Biochemist: The target is a DUF7644 domain-containing protein, possibly just one domain of it: MNKFKKWFNKKILGNINSVYKVTYKYTTQSGREEDLVIRVIESNTVKAKYKADDLVMSKIAYKDNIKFVNIREE

The starting binder is a nanobody, numbered sequentially rather than by an antibody scheme: QVQLQESGGGLVQPGGSLRLSCAASGLISSFNAMSWYRQAPGKERELVATTFSGGSDPQYADSVKGRFTISRDNAKNTVSLQMNSLKPEDTAVYYCNLEDIDSRGSVEYWGQGTQVTVSS

Co-folded model of the target and the binder:
């Protein structure tokens, strides 16, 4: 099976969805850094990052105080 | 933004009791789990107890069953941990944890920790 067909099957079948753990670092008003962990279900890392960004932006009042740290498939 | 504040830690003799509390401020969903974790020096953080907003039975680590009781007040989003028959092995920093769940995914929050020391 060539790379294109493997890619096509991954996009269609949905059974290749994974849980992605997305970690952000948030700086509090006192200057303390805290981890903020988001978990989402998606078909690839790029989509997972966008979904996690949307979720975290809905939860955080001061968006300039948050930085992406990493993302990994679980 | 959700913030967690623990209280109730301290120094206690073996066989004694302590009650920890954790208050969650801010907007959280109706589906959430609140947990206590602990971390002793040189050890990995471990789950101690979990309670659920939906009234499911609490879950406990085997090492604390029968000695610790987790309870929550859903109206105040406050969780407590009653710790009885304390042992030196229970010495750790205890952390409150909230997993707030909605249709997009979950957000995990941590408190700053409260020290529990069990010593003669």
């Amino acid at each position: 099976m060539n790379k294109f067909k493997k890619w096509f099957n991954k996009k269609i079948l949905g059974n290749i969805n994974s849980v992605y753990k997305v970690t952000y670092k948030y700086t509090t008003q006192s200057g303390r850094e805290e981890d903020l962990v988001i978990r989402v279900i998606e078909s690839n890392t790029v989509k997972a990052k966008y979904k996690a960004d949307d979720l975290v932006m809905s939860k955080i009042a001061y968006k300039d105080n948050i930085k992406f740290v990493n993302i990994r498939e679980e | 933004q959700v913030q967690l504040q623990e209280s109730g830690g301290g120094l206690v003799q073996p066989g004694g009791s302590l009650r920890l509390s954790c208050a969650a401020s801010g907007l959280i969903s109706s589906f959430n789990a609140m947990s206590w974790y602990r971390q002793a020096p040189g050890k990995e953080r471990e789950l101690v107890a979990t309670t659920f907003s939906g009234g499911s039975d609490p879950q406990y680590a085997d090492s604390v069953k029968g000695r610790f009781t987790i309870s929550r007040d859903n109206a105040k989003n406050t969780v407590s941990l009653q710790m009885n028959s304390l042992k030196p092995e229970d010495t750790a920093v205890y952390y409150c944890n909230l997993e707030d769940i909605d249709s997009r995914g979950s957000v995990e929050y941590w408190g700053q920790g409260t020290q529990v020391t069990v010593s003669s």

Where do they meet?

Structural biologist: Mainly where the binder's CDR3 loop pairs backbones with the target strand carrying Val37 and Arg39, beside a helix bearing Leu55 and Lys59. All structures and binding changes here are computed predictions, not measurements.

Biochemist: Is binding lost with the binder's Gly105 to Asp, Val107 to Trp and Tyr109 to Gln?

Structural biologist: Yes, predicted binding declines. Val107 originally nestles against the target's Leu36, Ile38 and Leu55, Tyr109 leans on Leu36, and Gly105 grazes Arg39 and Leu55. This candidate has no reliable placement. Disturbed hydrophobic packing is plausible, but no single replacement can be blamed.

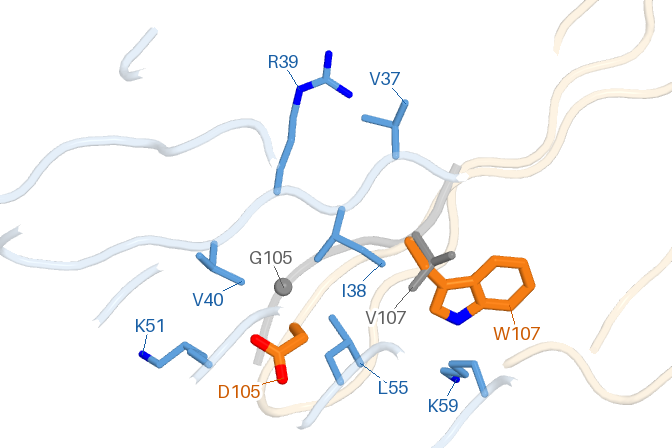
Val107 to Trp and Gly105 to Asp, overlaid on the earlier pose near target Ile38, Arg39 and Leu55, with old side chains gray, new ones orange and target residues blue. Dashes in these pictures mark polar contacts in a single prediction; the description keeps to bonds found in a majority of the models.

Biochemist: Can you tell me whether Ser106 to Asp damages the interface?

Structural biologist: Yes, predicted binding suffers. Ser106 pairs its backbone with the target's Arg39. Aspartate's position is unresolved, but it generally favors strands less than serine and might unsettle that pairing.

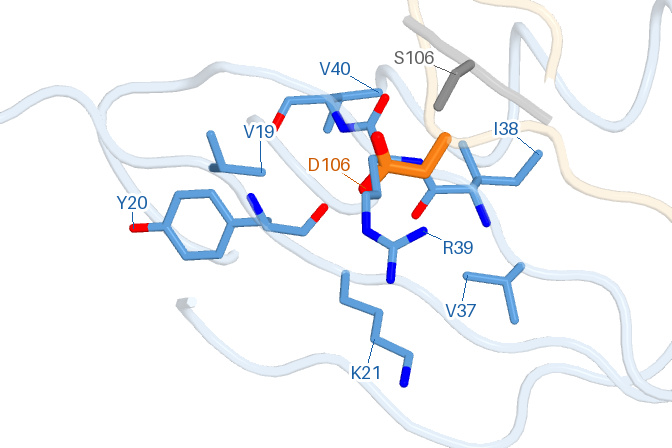
Ser106 to Asp, overlaid on the earlier pose near target Val37, Ile38 and Arg39.

Biochemist: With Arg104 to Thr, would the binder hold on more firmly?

Structural biologist: No, less firmly, by prediction. Arginine forms a salt bridge with the target's Asp54, hydrogen-bonds to Ser58 and rests on Leu55. No dependable arrangement emerges, but in the starting pose, short, neutral threonine probably cannot replace those contacts.

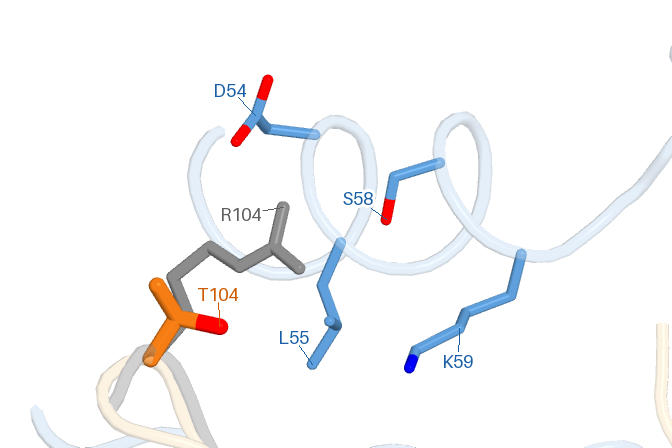
Arg104 to Thr, overlaid on the earlier pose near target Asp54, Leu55 and Ser58.

Biochemist: Is binding lost with Thr50 to Ser?

Structural biologist: No, it's predicted to be preserved, though the placement is uncertain. This CDR2 threonine has no consistent target contact, so losing its methyl presumably costs little.

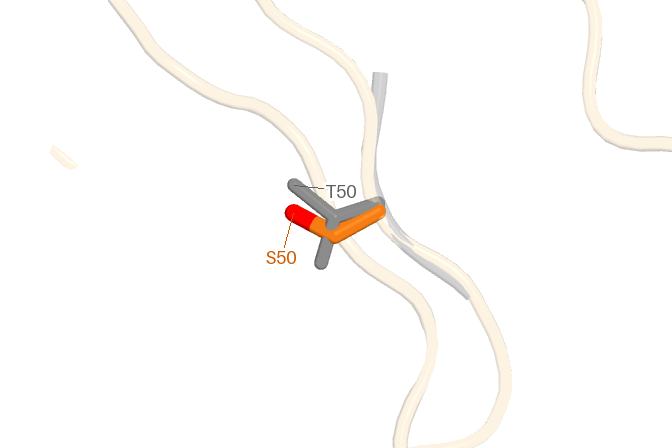
Thr50 to Ser, overlaid on the earlier pose, with no target residue close enough to draw.

Biochemist: Does Ile101 to Asp damage the interface?

Structural biologist: No, predicted binding holds, again without a trustworthy pose. Ile101 is in CDR3 but makes no lasting target contact, which may explain the tolerance. The starting design remains the reference.

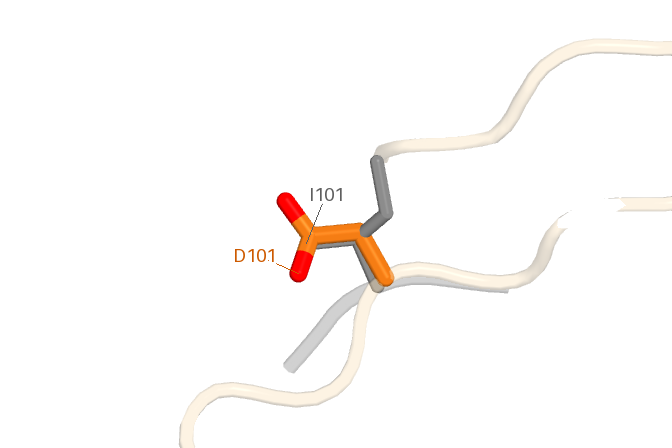
Ile101 to Asp, with no target residue close enough to draw.

Biochemist: Would Ser103 to Gly with Gly105 to Trp give a firmer hold?

Structural biologist: No, a looser one is expected. In the reference, Ser103 has no regular target contact and Gly105 only brushes the surface. With the new geometry unsettled, the contacts don't explain the decline.

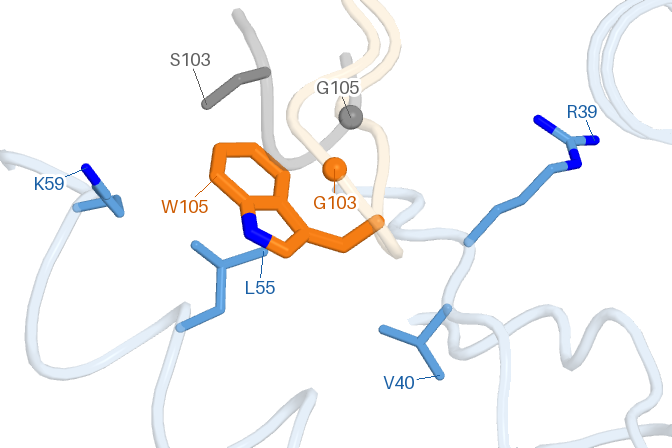
Gly105 to Trp and Ser103 to Gly, with target Arg39, Val40, Leu55 and Lys59.

Biochemist: Is binding lost with Gly54 to Arg and Arg104 to Asp?

Structural biologist: Yes, modelled binding falls, and the pose is uncertain. The binder's Gly54, in CDR2, has no stable contact. Aspartate at 104 would turn the salt bridge to the target's Asp54 into repulsion, a plausible but untested cause.

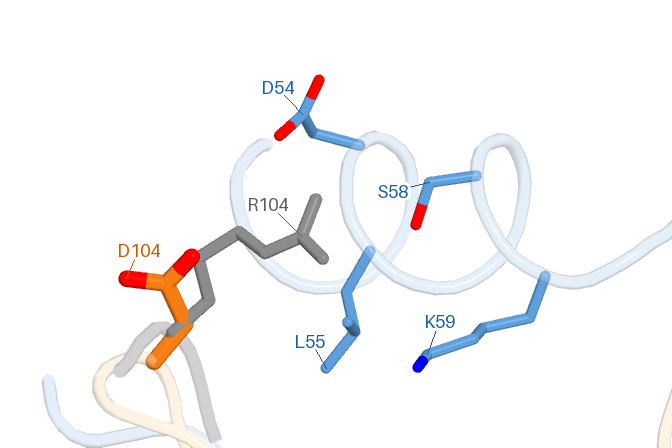
Arg104 to Asp, overlaid on the earlier pose near target Asp54, Leu55 and Ser58.

Biochemist: Can you say whether Asp102 to Tyr, Arg104 to Ile and Val107 to Met harm the interface?

Structural biologist: Yes, binding is expected to suffer. Asp102 only skims the target's Leu55 and Lys59, but isoleucine cannot keep Arg104's salt bridge, and flexible methionine may fit Val107's niche poorly. Without a convincing pose, these remain guesses.

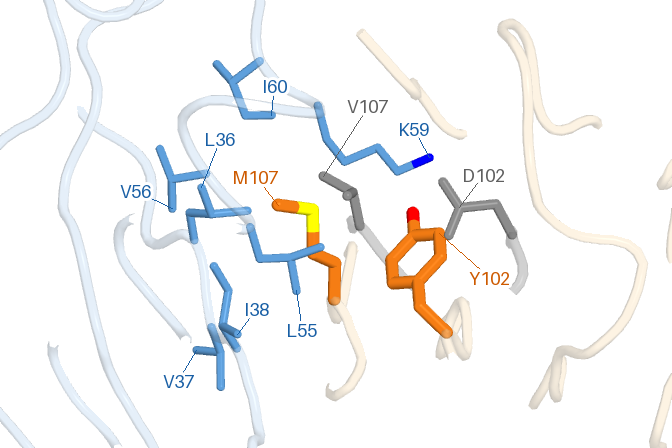
Val107 to Met and Asp102 to Tyr, with target Leu36, Ile38, Leu55 and Lys59.

Biochemist: With Ala33 to Tyr, Phe52 to Gln and Gly105 to Trp, would the binder grip more firmly?

Structural biologist: Yes, more firmly in the prediction, so this becomes the reference. Tyr33 in CDR1 reaches the target's Lys3, which alanine does not, while CDR2 position 52 stays out of contact. Trp105 spreads its ring over the target's Val40, Leu55 and Lys59, a largely nonpolar surface glycine leaves mostly uncovered.

The pose also shifts. The binder's Glu99 hydrogen-bonds to Asn2, and Arg104 leaves Asp54 and Leu55 to pair backbones with Ile41, near positively charged Lys51. Trp105 also appears in an earlier unfavorable candidate, so credit belongs to the combination.

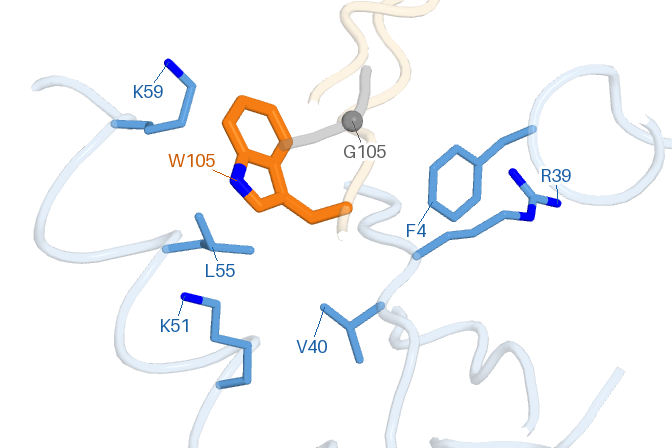
Gly105 to Trp, with target Val40, Leu55 and Lys59.

Biochemist: Is binding lost with Asp102 to Leu, Ser103 to Gly and Ser106 to Gly?

Structural biologist: Yes, predicted binding drops sharply. Ser106 now rests on the target's Phe4 while pairing with Arg39. Asp102 grazes Phe4, and Ser103 brushes Trp7 and Ile41. The candidate finds no clear pose, perhaps because the added glycines make the loop too flexible.

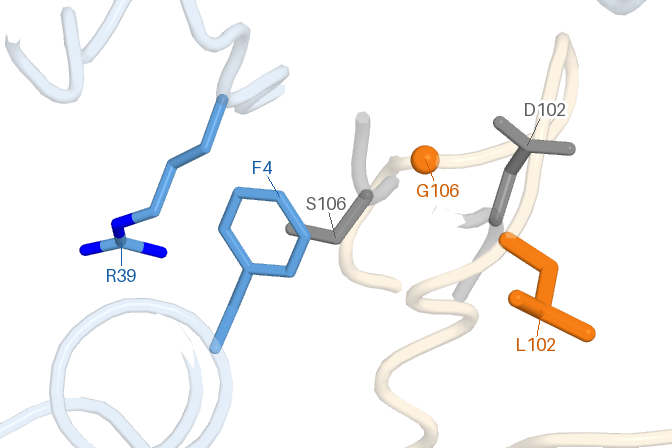
Ser106 to Gly and Asp102 to Leu, overlaid on the earlier pose near target Phe4 and Arg39.

Biochemist: Do Ile101 to Asn, Trp105 to Met and Glu108 to Trp damage the interface?

Structural biologist: Yes, severely, by prediction. In the reference, Ile101 lies against the target's Phe4, Trp105 covers its patch, and Glu108 pairs with Val37 and forms a salt bridge to Arg39. The new contacts are unknown, but reduced hydrophobic cover and the lost charge could both contribute.

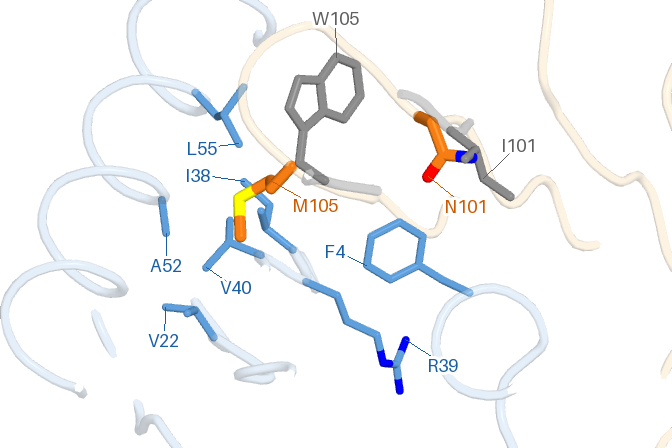
Trp105 to Met and Ile101 to Asn, overlaid on the earlier pose near target Phe4, Val40 and Leu55.

Biochemist: Would Ser103 to Ile tighten the hold?

Structural biologist: No, it's predicted to loosen. Serine only just reaches the target's Trp7 and Ile41. A hydrophobic residue might seem suitable there, but no reliable pose shows isoleucine packing.

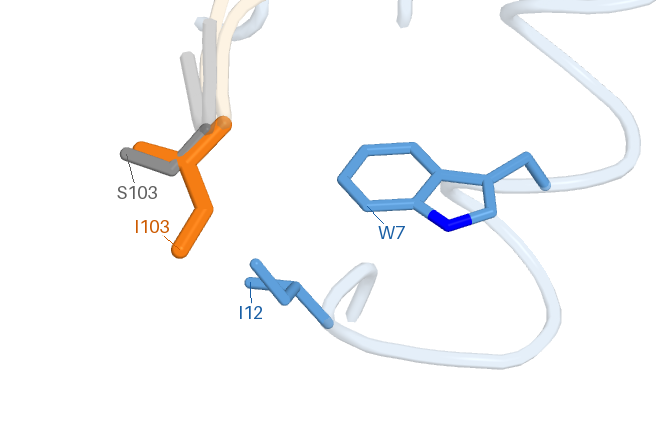
Ser103 to Ile, with target Trp7 and Ile12.

Biochemist: Is binding lost with Glu99 to Tyr and Ser103 to Phe?

Structural biologist: Yes, computed binding declines steeply, leaving the placement unclear. Tyrosine may disrupt Glu99's hydrogen bond to the target's Asn2, and phenylalanine again puts a hydrophobe at 103. Their effects can't be separated.

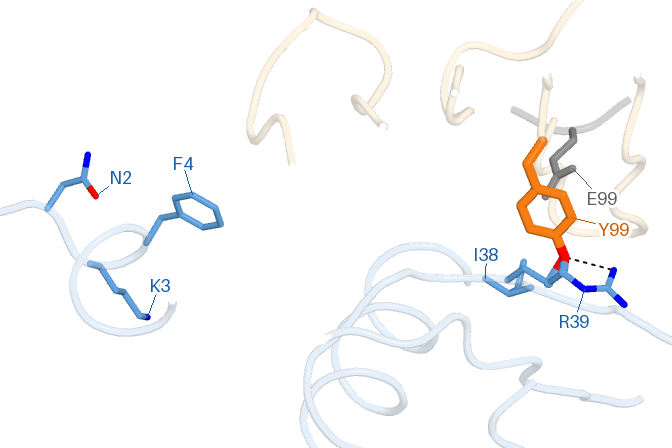
Glu99 to Tyr, with target Asn2, Phe4 and Arg39.

Biochemist: Can you tell me whether Ser103 to Tyr alone harms the interface?

Structural biologist: Yes, predicted binding suffers, with no settled pose. Together with isoleucine's result, this suggests that the spot beside the target's Trp7 doesn't reward nonpolar bulk.

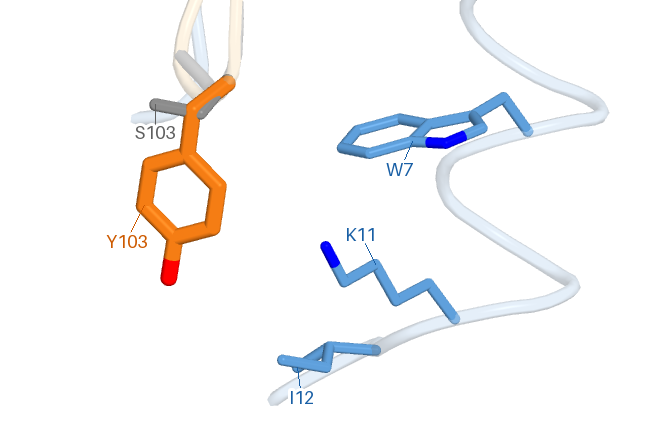
Ser103 to Tyr, with target Trp7, Lys11 and Ile12.

Biochemist: With Val107 to Ile, would the binder hold on more firmly?

Structural biologist: Yes, far more firmly in the prediction, making this the reference. Valine rests on the target's Ile38. Isoleucine keeps that contact and also reaches Lys59, while the binder's Glu108 gains packing against Val37. The extra carbon probably fills space while retaining the branched shape that suits a strand.

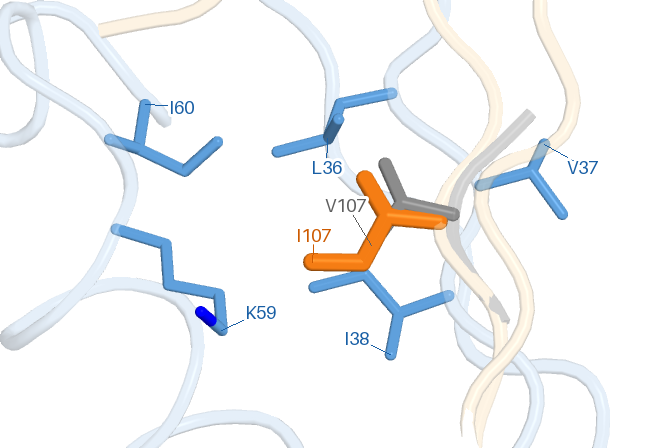
Val107 to Ile, with target Val37, Ile38 and Lys59.

Biochemist: Is binding lost with Ser103 to Glu and Arg104 to Thr?

Structural biologist: No, predicted binding improves, and both are carried forward. Glu103, like serine, only brushes the target's Trp7 and Ile41. Thr104 keeps the backbone pairing with Ile41 and hydrogen-bonds to Lys51, although the binder's Glu99 loses a salt bridge to Arg39.

Threonine hurts in the starting design, where arginine has an acidic partner. Here arginine sits near a like charge, so removing it plausibly helps, though Glu103 may contribute.

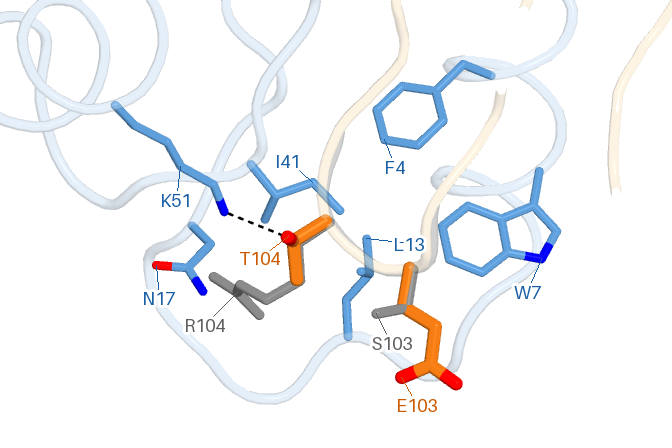
Arg104 to Thr and Ser103 to Glu, with target Trp7, Ile41 and Lys51.

Biochemist: Do Thr50 to Ser, Asp57 to Glu and Ile101 to Asp damage the interface?

Structural biologist: Yes, predicted binding weakens. Ser50 loses threonine's packing on the target's Lys3, and Asp101 gives up Phe4, merely skimming Lys6. CDR2 position 57 stays out of contact. The pose shifts, and new contacts near the binder's N-terminus apparently don't compensate. The replacements at 50 and 101 are tolerated in the starting design, probably because neither position has a partner there.

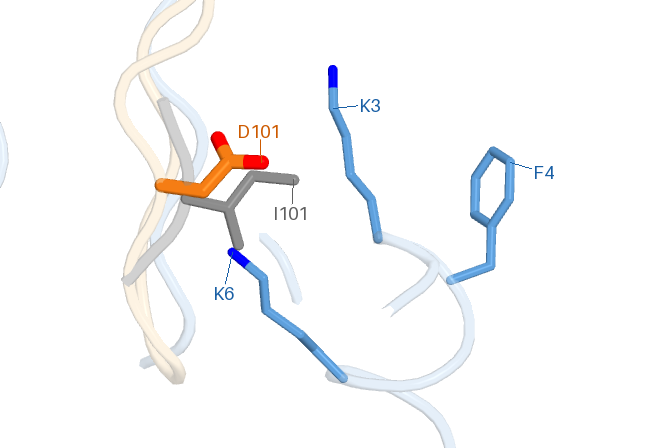
Ile101 to Asp, with target Lys3, Phe4 and Lys6.

Biochemist: Which design is best overall?

Structural biologist: The one with Tyr33, Gln52, Glu103, Thr104, Trp105 and Ile107. It is predicted to bind far better than the start, with moderate confidence in its interface: QVQLQESGGGLVQPGGSLRLSCAASGLISSFNYMSWYRQAPGKERELVATTQSGGSDPQYADSVKGRFTISRDNAKNTVSLQMNSLKPEDTAVYYCNLEDIDETWSIEYWGQGTQVTVSS

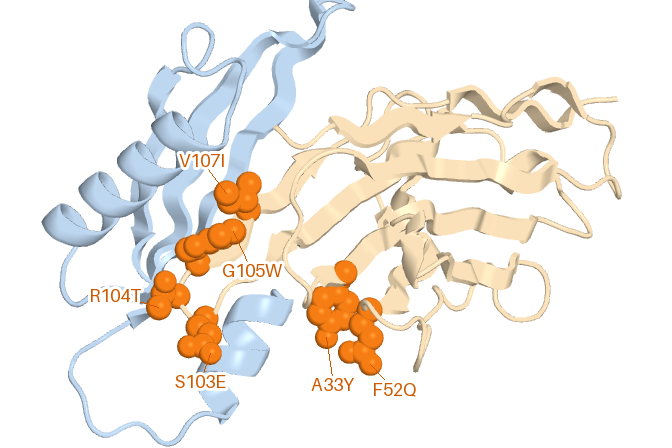
The final complex, with the target pale blue, the binder pale orange and side chains that differ from the start as orange spheres.

Biochemist: So what does this target want?

Structural biologist: The predictions favor a CDR3 whose positions 104, 106 and 108 pair backbones with the target's Ile41, Arg39 and Val37. Between them, they favor a broad aromatic at 105 over Val40, Leu55 and Lys59, and, most clearly, isoleucine at 107 against Ile38 and Lys59.

In this pose they also favor a small, neutral hydrogen-bonding residue at 104 beside the target's Lys51, a hydrophobe at 101 on Phe4, Glu99 at Asn2, and Tyr33 and Thr50 against Lys3, though that support comes from combined replacements. They argue against nonpolar bulk at 103, aspartate at 106 and, more tentatively, added loop glycines or positive charge near Lys51.